# Nanobody design against a CHRD domain-containing protein

The target is a CHRD domain-containing protein from an unclassified Novosphingobium.

Target sequence: MRKIIPTLAAAAFVLIAPHAQAKPVTLTAALTGPAETGGGDADGTGGFKAEADDETGDFCFTLWAENTTKPTMAHVHEGAAGADGKPVATLEVTGKDSDSCIAMEPELVKKIIAAPQDYYVNVHTVDFPKGAVRGQLEVK

Starting nanobody, numbered sequentially along the chain: QVQLQESGGGLVQAGGSLRLSCAASGSSVRLYDMTWYRQAPGKQREWVATMFPNGVSDYASSVEGRFTLSRDNAKNTVYLQMNSLKPEDTAVYYCNLLRGVVQYWGQGTQVTVSS

This is the structural model for those sequences.
Amino acid sequence: MRKIIPTLAAAAFVLIAPHAQAKPVTLTAALTGPAETGGGDADGTGGFKAEADDETGDFCFTLWAENTTKPTMAHVHEGAAGADGKPVATLEVTGKDSDSCIAMEPELVKKIIAAPQDYYVNVHTVDFPKGAVRGQLEVK
Amino acid sequence: QVQLQESGGGLVQAGGSLRLSCAASGSSVRLYDMTWYRQAPGKQREWVATMFPNGVSDYASSVEGRFTLSRDNAKNTVYLQMNSLKPEDTAVYYCNLLRGVVQYWGQGTQVTVSS
């Protein structure tokens, strides 16, 4: 009589204690036409909401515009209210019901979180090529 | 693989003009934000102007009305026309290409404006 001994390969699960993960910071902006320094779409509005992780640089967001023509491009800029400033990221205009994720430099995310009012989001259209709607960032 | 080469810097008297060029390879200038920065000795790098893919430009307030961006897509080159130059425009000028969140830099070209 041959006994067949099944060899069970025991997978050793290494129990890694969960590290306390940094909670992503919520950034918002309310976009309006009058916020554009050179004049925007007077009845244009929009919104921006992002979850930003300053340890990984993960930046997941929703960006939309209303009462504008079709968006052509969008950015995060460094600039205080009433000033134009450098673009620091190109954004997709996702619409209200979709999101997009980009990987920023973690140091940039830290700067934005530390002083959100020095950064803005804007959306461009064919009719307003310098910008249709703009809003400064806020930590929520 | 993206390379930016600035040229056209030099010495000019106050009130004079220069045209800087930024020739790109490995990426098309028409598809991305093209930015000029400048850095004077002992100062932080300063934004000067950006041209967007749609051909529209933004300028820092210190140069608006005096500096003009243009682009030649066939030569894959962006130009900075600098008029009414002042001694405070003296700096190394850097070209920058923003692809999403990734920045590419040229090596810079020196502009010196004598009084």
């Amino acid at each position: 009589m041959r006994k067949i001994i099944p060899t069970l390969a025991a997978a050793a699960f290494v129990l890694i204690a969960p590290h306390a993960q940094a909670k992503p910071v919520t950034l918002t902006a309310a976009l309006t036409g009058p916020a554009e320094t050179g004049g925007g779409d007077a009845d244009g509005t929009g919104g921006f909401k992002a979850e930003a992780d300053d340890e990984t640089g993960d930046f997941c967001f929703t960006l939309w515009a209303e009462n504008t023509t079709k968006p052509t491009m969008a950015h995060v800029h460094e600039g205080a209210a009433g000033a134009d400033g450098k673009p620091v990221a190109t954004l997709e205009v996702t619409g209200k019901d979709s999101d997009s994720c980009i990987a920023m430099e973690p140091e940039l995310v830290k700067k934005i979180i530390a002083a959100p009012q020095d950064y803005y989001v804007n959306v461009h259209t064919v009719d307003f090529p310098k910008g249709a709607v703009r809003g400064q960032l806020e930590v929520k | 693989q993206v390379q930016l080469q600035e040229s056209g810097g030099g010495l000019v008297q106050a009130g004079g003009s220069l045209r800087l060029s930024c020739a790109a390879s490995g990426s098309s200038v028409r598809l991305y934000d093209m930015t000029w920065y400048r850095q004077a000795p002992g100062k932080q790098r300063e934004w000067v102007a950006t041209m967007f893919p749609n051909g529209v430009s933004d300028y820092a307030s210190s140069v608006e009305g005096r500096f003009t961006l243009s682009r030649d897509n066939a030569k894959n080159t962006v130009y900075l026309q600098m008029n009414s130059l002042k001694p405070e425009d003296t700096a190394v000028y850097y070209c920058n290409l923003l692809r999403g969140v990734v920045q590419y830099w040229g090596q810079g070209t020196q502009v010196t404006v004598s009084s």

All structures and binding effects here are computed predictions, and none is an experimental finding.

## CDR2 and the target's loops

The first mutant swaps binder Val56 to Gly, and in silico its affinity improves over the starting design. Val56, in CDR2, rests against target Pro129 and Lys130, whereas glycine only grazes them. The backbone of binder Ser57 also loses its hydrogen bond to Lys130. In exchange, binder Asn54 settles against Pro129 and binder Asp58 against target Asp84. Removing the branched side chain may let the loop seat itself more comfortably. This mutant becomes the working design.

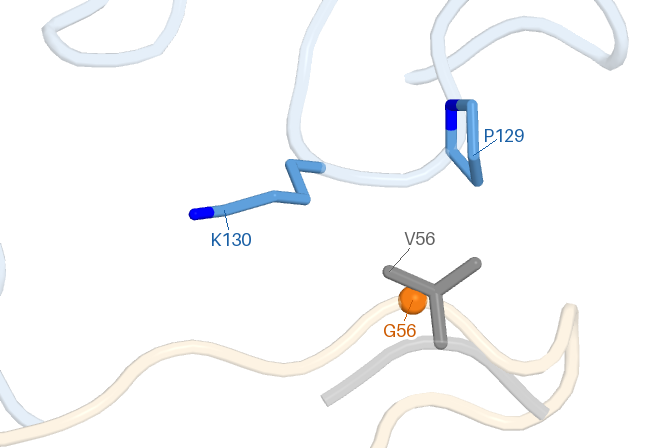
Val56 to Gly beside target Pro129 and Lys130, with the old side chain in gray, the new one in orange and target residues in blue. In every panel, a dashed line is a polar contact in that particular model; the text counts only contacts that most of the models share.

Swapping binder Thr50 to Tyr likely disfavors complex formation, and strongly. Thr50, in CDR2, lies against target Pro87. With tyrosine there, the model finds no reliable binding arrangement, so its contacts are unknown. A plausible reading is that a space suited to threonine cannot hold an aromatic ring. Thr50 stays.

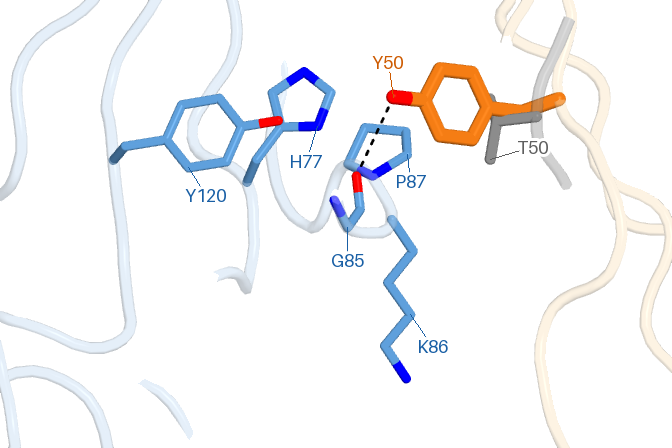
Thr50 to Tyr, with target His77, Gly85, Lys86, Pro87 and Tyr120.

## CDR3 and the target's strands

The binder is altered by two swaps, Val29 to Ile and Gly100 to Gln, and its predicted grip on the target tightens. Position 29, in CDR1, makes no lasting contact with the target as either residue. Gly100, in CDR3, forms a backbone-to-backbone hydrogen bond with target Thr90. Glutamine keeps that bond and lays its side chain against target Ile102. The extra buried surface could explain the gain, but neither swap is tested alone, so the credit cannot be divided. Both enter the working design.

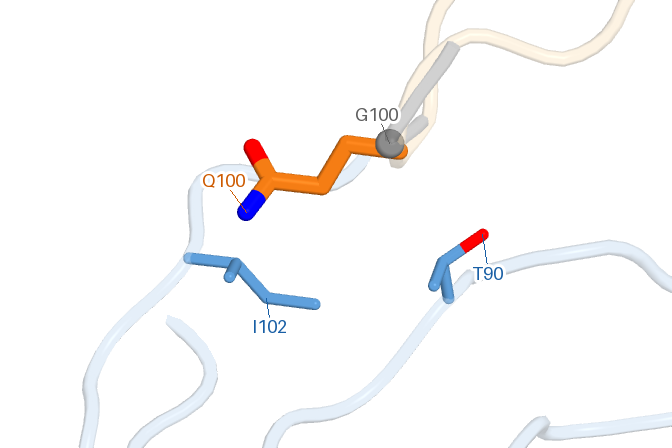
Gly100 to Gln, with target Thr90 and Ile102.

With binder Phe52 to Leu and Tyr59 to Thr, both in CDR2, the modelled interaction is severely undermined. In the working design, Phe52 nestles among target Met73, His75, His77 and His124, while Tyr59 only brushes target Asp84. The mutant cannot be placed on the target with confidence. A flat aromatic ring suits a patch of histidines and methionine, and leucine offers less surface and no ring to stack. That makes position 52 the likelier cause, although the pair does not prove it. Neither swap is kept.

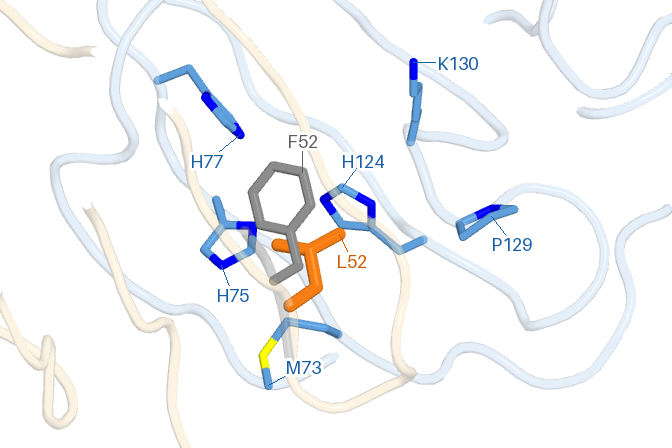
Phe52 to Leu, with target Met73, His75, His77 and His124.

The swap of binder Val101 to Thr is flagged for a predicted loss of affinity. Val101, in CDR3, sits against target Ala89. Threonine keeps that contact, reaches target Met104 and forms a hydrogen bond to the backbone of target Ala103, yet the design fares worse. The added contacts do not explain this result. Perhaps the new bond fails to repay the cost of stripping water from a hydroxyl next to a nonpolar surface. Val101 remains.

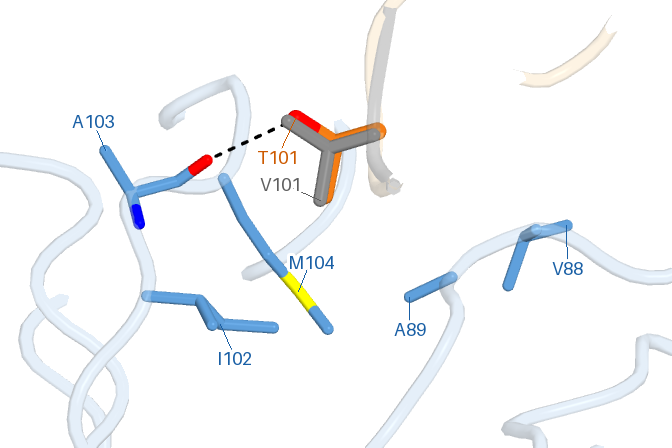
Val101 to Thr, with target Ala89, Ala103 and Met104 among the residues drawn.

## Around target Asp84 and Lys130

The mutant with binder Ser57 to Ala behaves in the model much like the working design. Serine at this CDR2 position has only glancing contact with target Lys130, and the same goes for alanine. The hydroxyl therefore seems to contribute little, and either small side chain appears to fit. The working design keeps its serine.

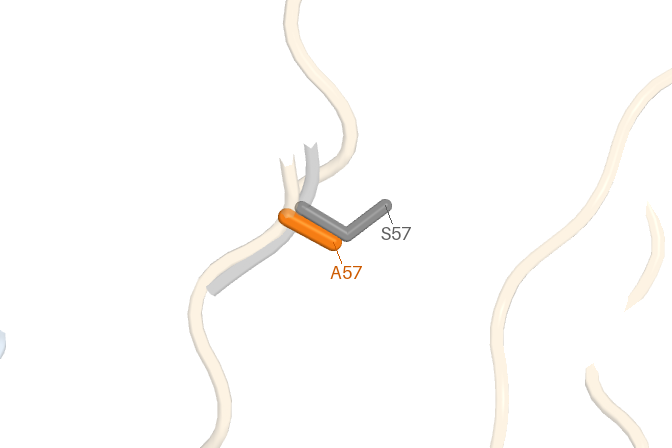
Ser57 to Ala, with no target residue close enough to be drawn.

In silico, swapping binder Asp58 to Gly makes affinity decline sharply relative to the working design. Asp58, in CDR2, lies against target Asp84, which puts like charges close together and might look like a flaw. Glycine removes that pairing but makes no stable contact of its own. A new salt bridge between binder Glu64 and target Lys130 does not make up the loss. The aspartate's fit, or its effect on the shape of CDR2, may be worth more than the repulsion costs. Asp58 is retained.

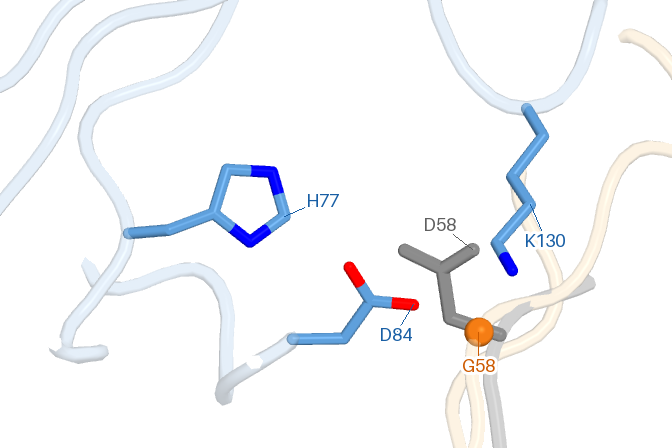
Asp58 to Gly, with target His77, Asp84 and Lys130.

Together, binder Asp58 to Glu and Leu98 to Phe likely disfavor complex formation by a wide margin. Before the swaps, Asp58 meets target Asp84, and Leu98 in CDR3 covers target Pro87, Val88 and Ala89. Afterward, no dependable model of the complex emerges. Glutamate carries the same charge on a longer arm, and phenylalanine is bulkier and stiffer than leucine. Either could spoil a close fit, and this mutant cannot tell them apart. Both swaps are dropped.

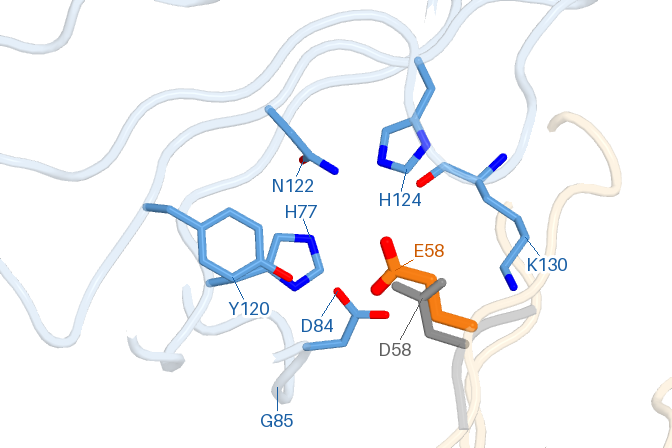
Asp58 to Glu, with nearby target residues including His77, Asp84, Tyr120 and Lys130.

## The histidine patch and its CDR2 flank

The binder is altered by Asp33 to Thr, which greatly loosens its predicted grip. Asp33, in CDR1, forms a hydrogen bond with target His75 and lies against both that residue and target Pro87. With threonine, the binder's position becomes uncertain. A carboxylate is a good partner for a histidine ring, and a short, neutral hydroxyl probably cannot reproduce its reach or charge. The working design keeps Asp33.

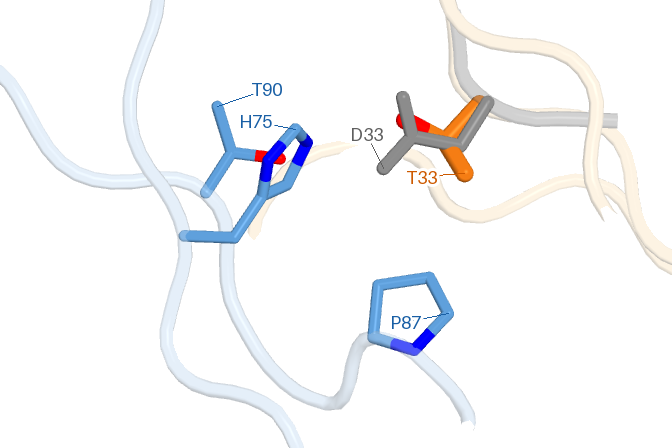
Asp33 to Thr laid onto the earlier design's pose, with target His75, Pro87 and Thr90.

With binder Thr50 to Leu and Phe52 to Thr, the computed interaction is badly undermined. Thr50 normally touches target Pro87, and Phe52 spans the methionine and histidine patch. The mutant yields no trustworthy complex. It adds bulk at position 50, as the tyrosine did, and removes the ring at position 52, as the earlier leucine did. The outcome fits a need for a compact residue at one site and an aromatic at the other, without isolating either. Neither swap carries forward.

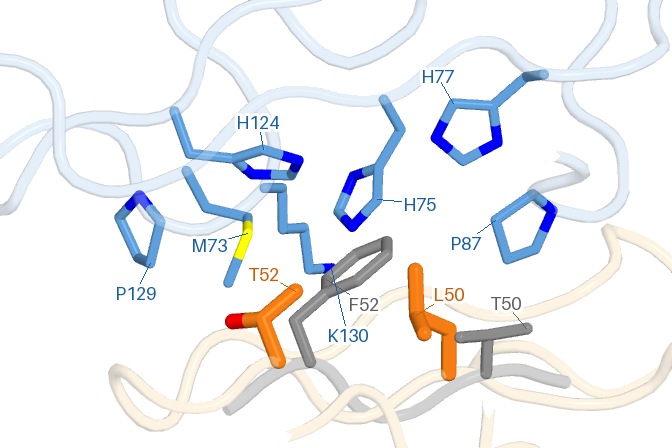
Thr50 to Leu and Phe52 to Thr, with target Met73, His75, His77, Pro87 and His124.

Binder Ser57 to Tyr raises a flag for a large predicted loss of affinity. Where serine only skims target Lys130, tyrosine presses against it, and binder Asn54 gains a hydrogen bond to target Thr72. These contacts look favorable and do not account for the loss. Since alanine is tolerated here, size is the natural suspect, and the ring may nudge CDR2 out of its preferred position. Ser57 stays.

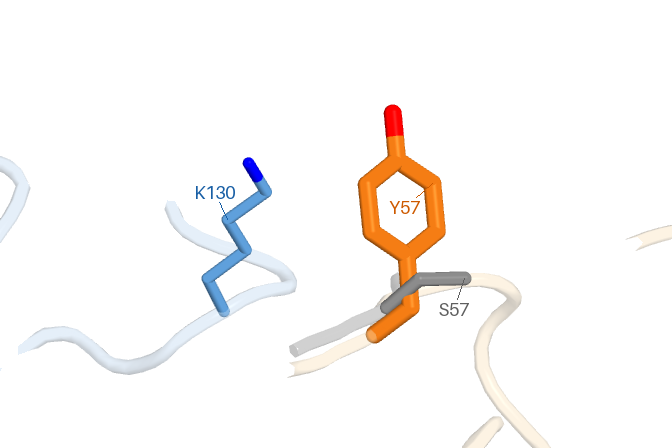
Ser57 to Tyr, with target Lys130.

The mutant with binder Gly56 to Asp is modelled as a heavily compromised binder. Glycine makes only faint contact with target Pro129, and with aspartate the model no longer settles on a bound arrangement. An acid near target Lys130 might seem attractive, but glycine outperforms both valine and aspartate here. The loop may need the room or backbone freedom that glycine gives, and a charge crowded against proline could cost still more. Gly56 remains.

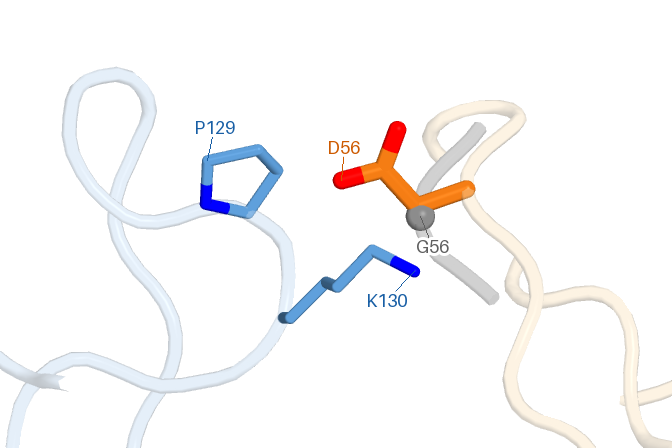
Gly56 to Asp, with target Pro129 and Lys130.

Binder Thr50 to Tyr comes up again, now alongside the Ile29 and Gln100 of the working design, and in silico affinity falls steeply. Threonine's contact with target Pro87 once more gives way to a complex that cannot be reliably modelled. The same result in both backgrounds supports the idea of a local shortage of space. Thr50 is kept.

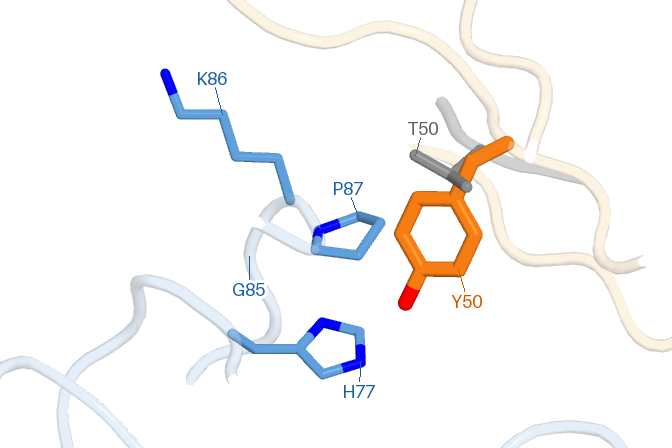
Thr50 to Tyr, with target His77, Gly85, Lys86 and Pro87.

## CDR1 and its surroundings

Swapping binder Arg30 to Ser likely favors complex formation. Neither residue at this CDR1 position holds a steady contact with the target, so the contacts do not explain the gain. Removing a long, positively charged side chain could act indirectly, through the loop's shape or the binder's overall charge. Ser30 joins the working design.

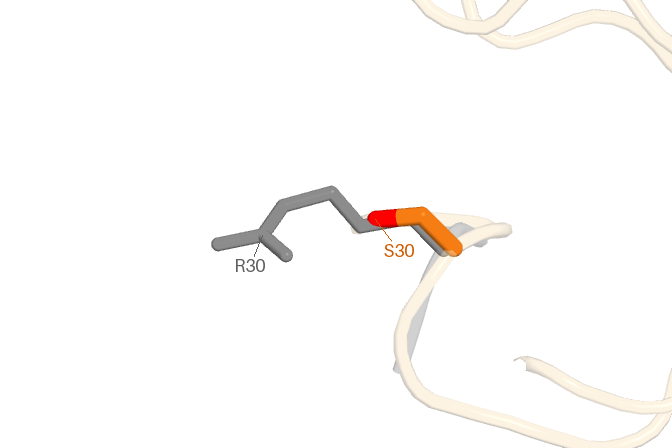
Arg30 to Ser, with no target residue close enough to be drawn.

The binder is altered by Asp33 to Arg, and its grip is predicted to loosen drastically. Aspartate's hydrogen bond to target His75 and its contact with target Pro87 have no known replacement, because the mutant's placement is unresolved. Arginine reverses the charge and needs far more room. Taken with the threonine result, this suggests that the site favors a short acidic side chain. The swap is discarded.

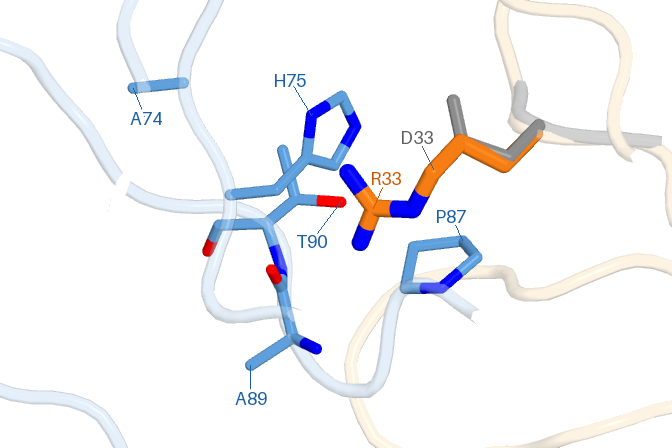
Asp33 to Arg laid onto the earlier design's pose, with target residues including His75, Pro87 and Thr90.

With binder Asp33 to Thr and Asp58 to Thr, the predicted interaction is deeply undermined. The swaps remove the carboxylates facing target His75 and Asp84, and no convincing complex results. Thr33 alone already had this effect, so the mutant says little about threonine at position 58. Both aspartates stay.

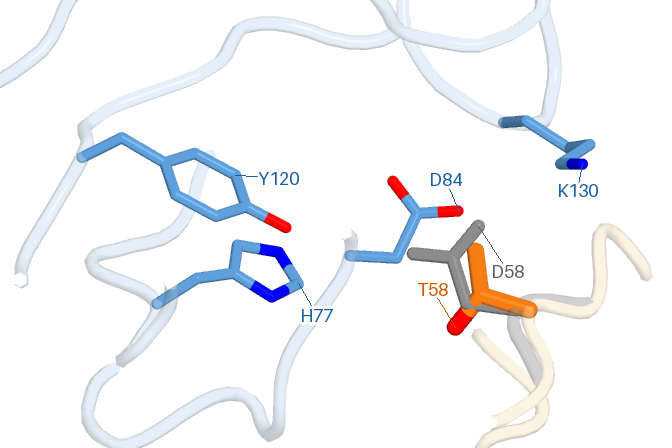
Asp58 to Thr laid onto the earlier design's pose, with target His77, Asp84, Tyr120 and Lys130.

## The whole interface

The best design carries Val29 to Ile, Arg30 to Ser, Val56 to Gly and Gly100 to Gln. It is predicted to bind far better than the starting nanobody, and its interface is modelled with confidence.

Final sequence: QVQLQESGGGLVQAGGSLRLSCAASGSSISLYDMTWYRQAPGKQREWVATMFPNGGSDYASSVEGRFTLSRDNAKNTVYLQMNSLKPEDTAVYYCNLLRQVVQYWGQGTQVTVSS

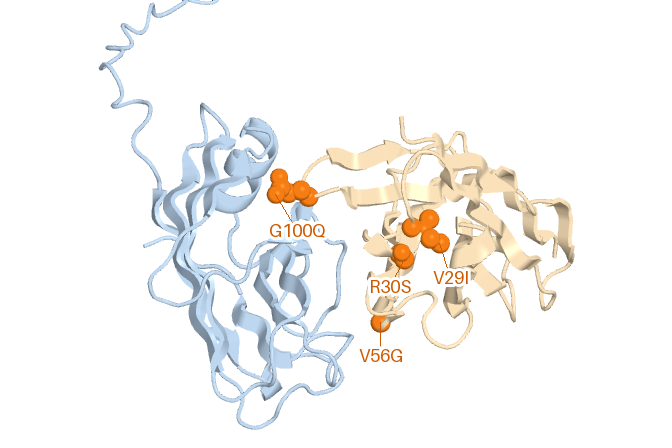
The whole final complex, with the target in pale blue, the binder in pale orange and the side chains that differ from the start as orange spheres.

## What this target wants from a binder

At the center, the predictions favor a short acid at binder position 33 to hydrogen bond with target His75, and a compact threonine at 50 against target Pro87. They also point to an aromatic ring at 52 over target Met73, His75, His77 and His124, although that position is only ever changed together with another.

Along the rest of CDR2, they favor glycine at 56, a small residue at 57 and aspartate at 58, despite its nearness to target Asp84. In the final model, binder Pro53 and Asn54 touch target Met73, and Asn54 hydrogen bonds to the backbone of target Pro129. Binder framework residues Tyr37 and Trp47 cover the target loop from Asp84 to Lys86. None of those last four binder positions is varied.

In CDR3, the favored design places nonpolar Leu98 over target Pro87 to Ala89 and nonpolar Val101 against Ala89. Gln100 keeps the backbone bond to target Thr90 while reaching Ile102, and its predicted benefit is seen only together with Ile29. Away from direct contact, serine is preferred to arginine at binder position 30.

The predictions argue against bulky rings at binder positions 50 and 57, aspartate at 56, threonine at 101, and giving up the aspartate at 33 or 58. An added contact or hydrogen bond is not enough by itself to make a design better against this target.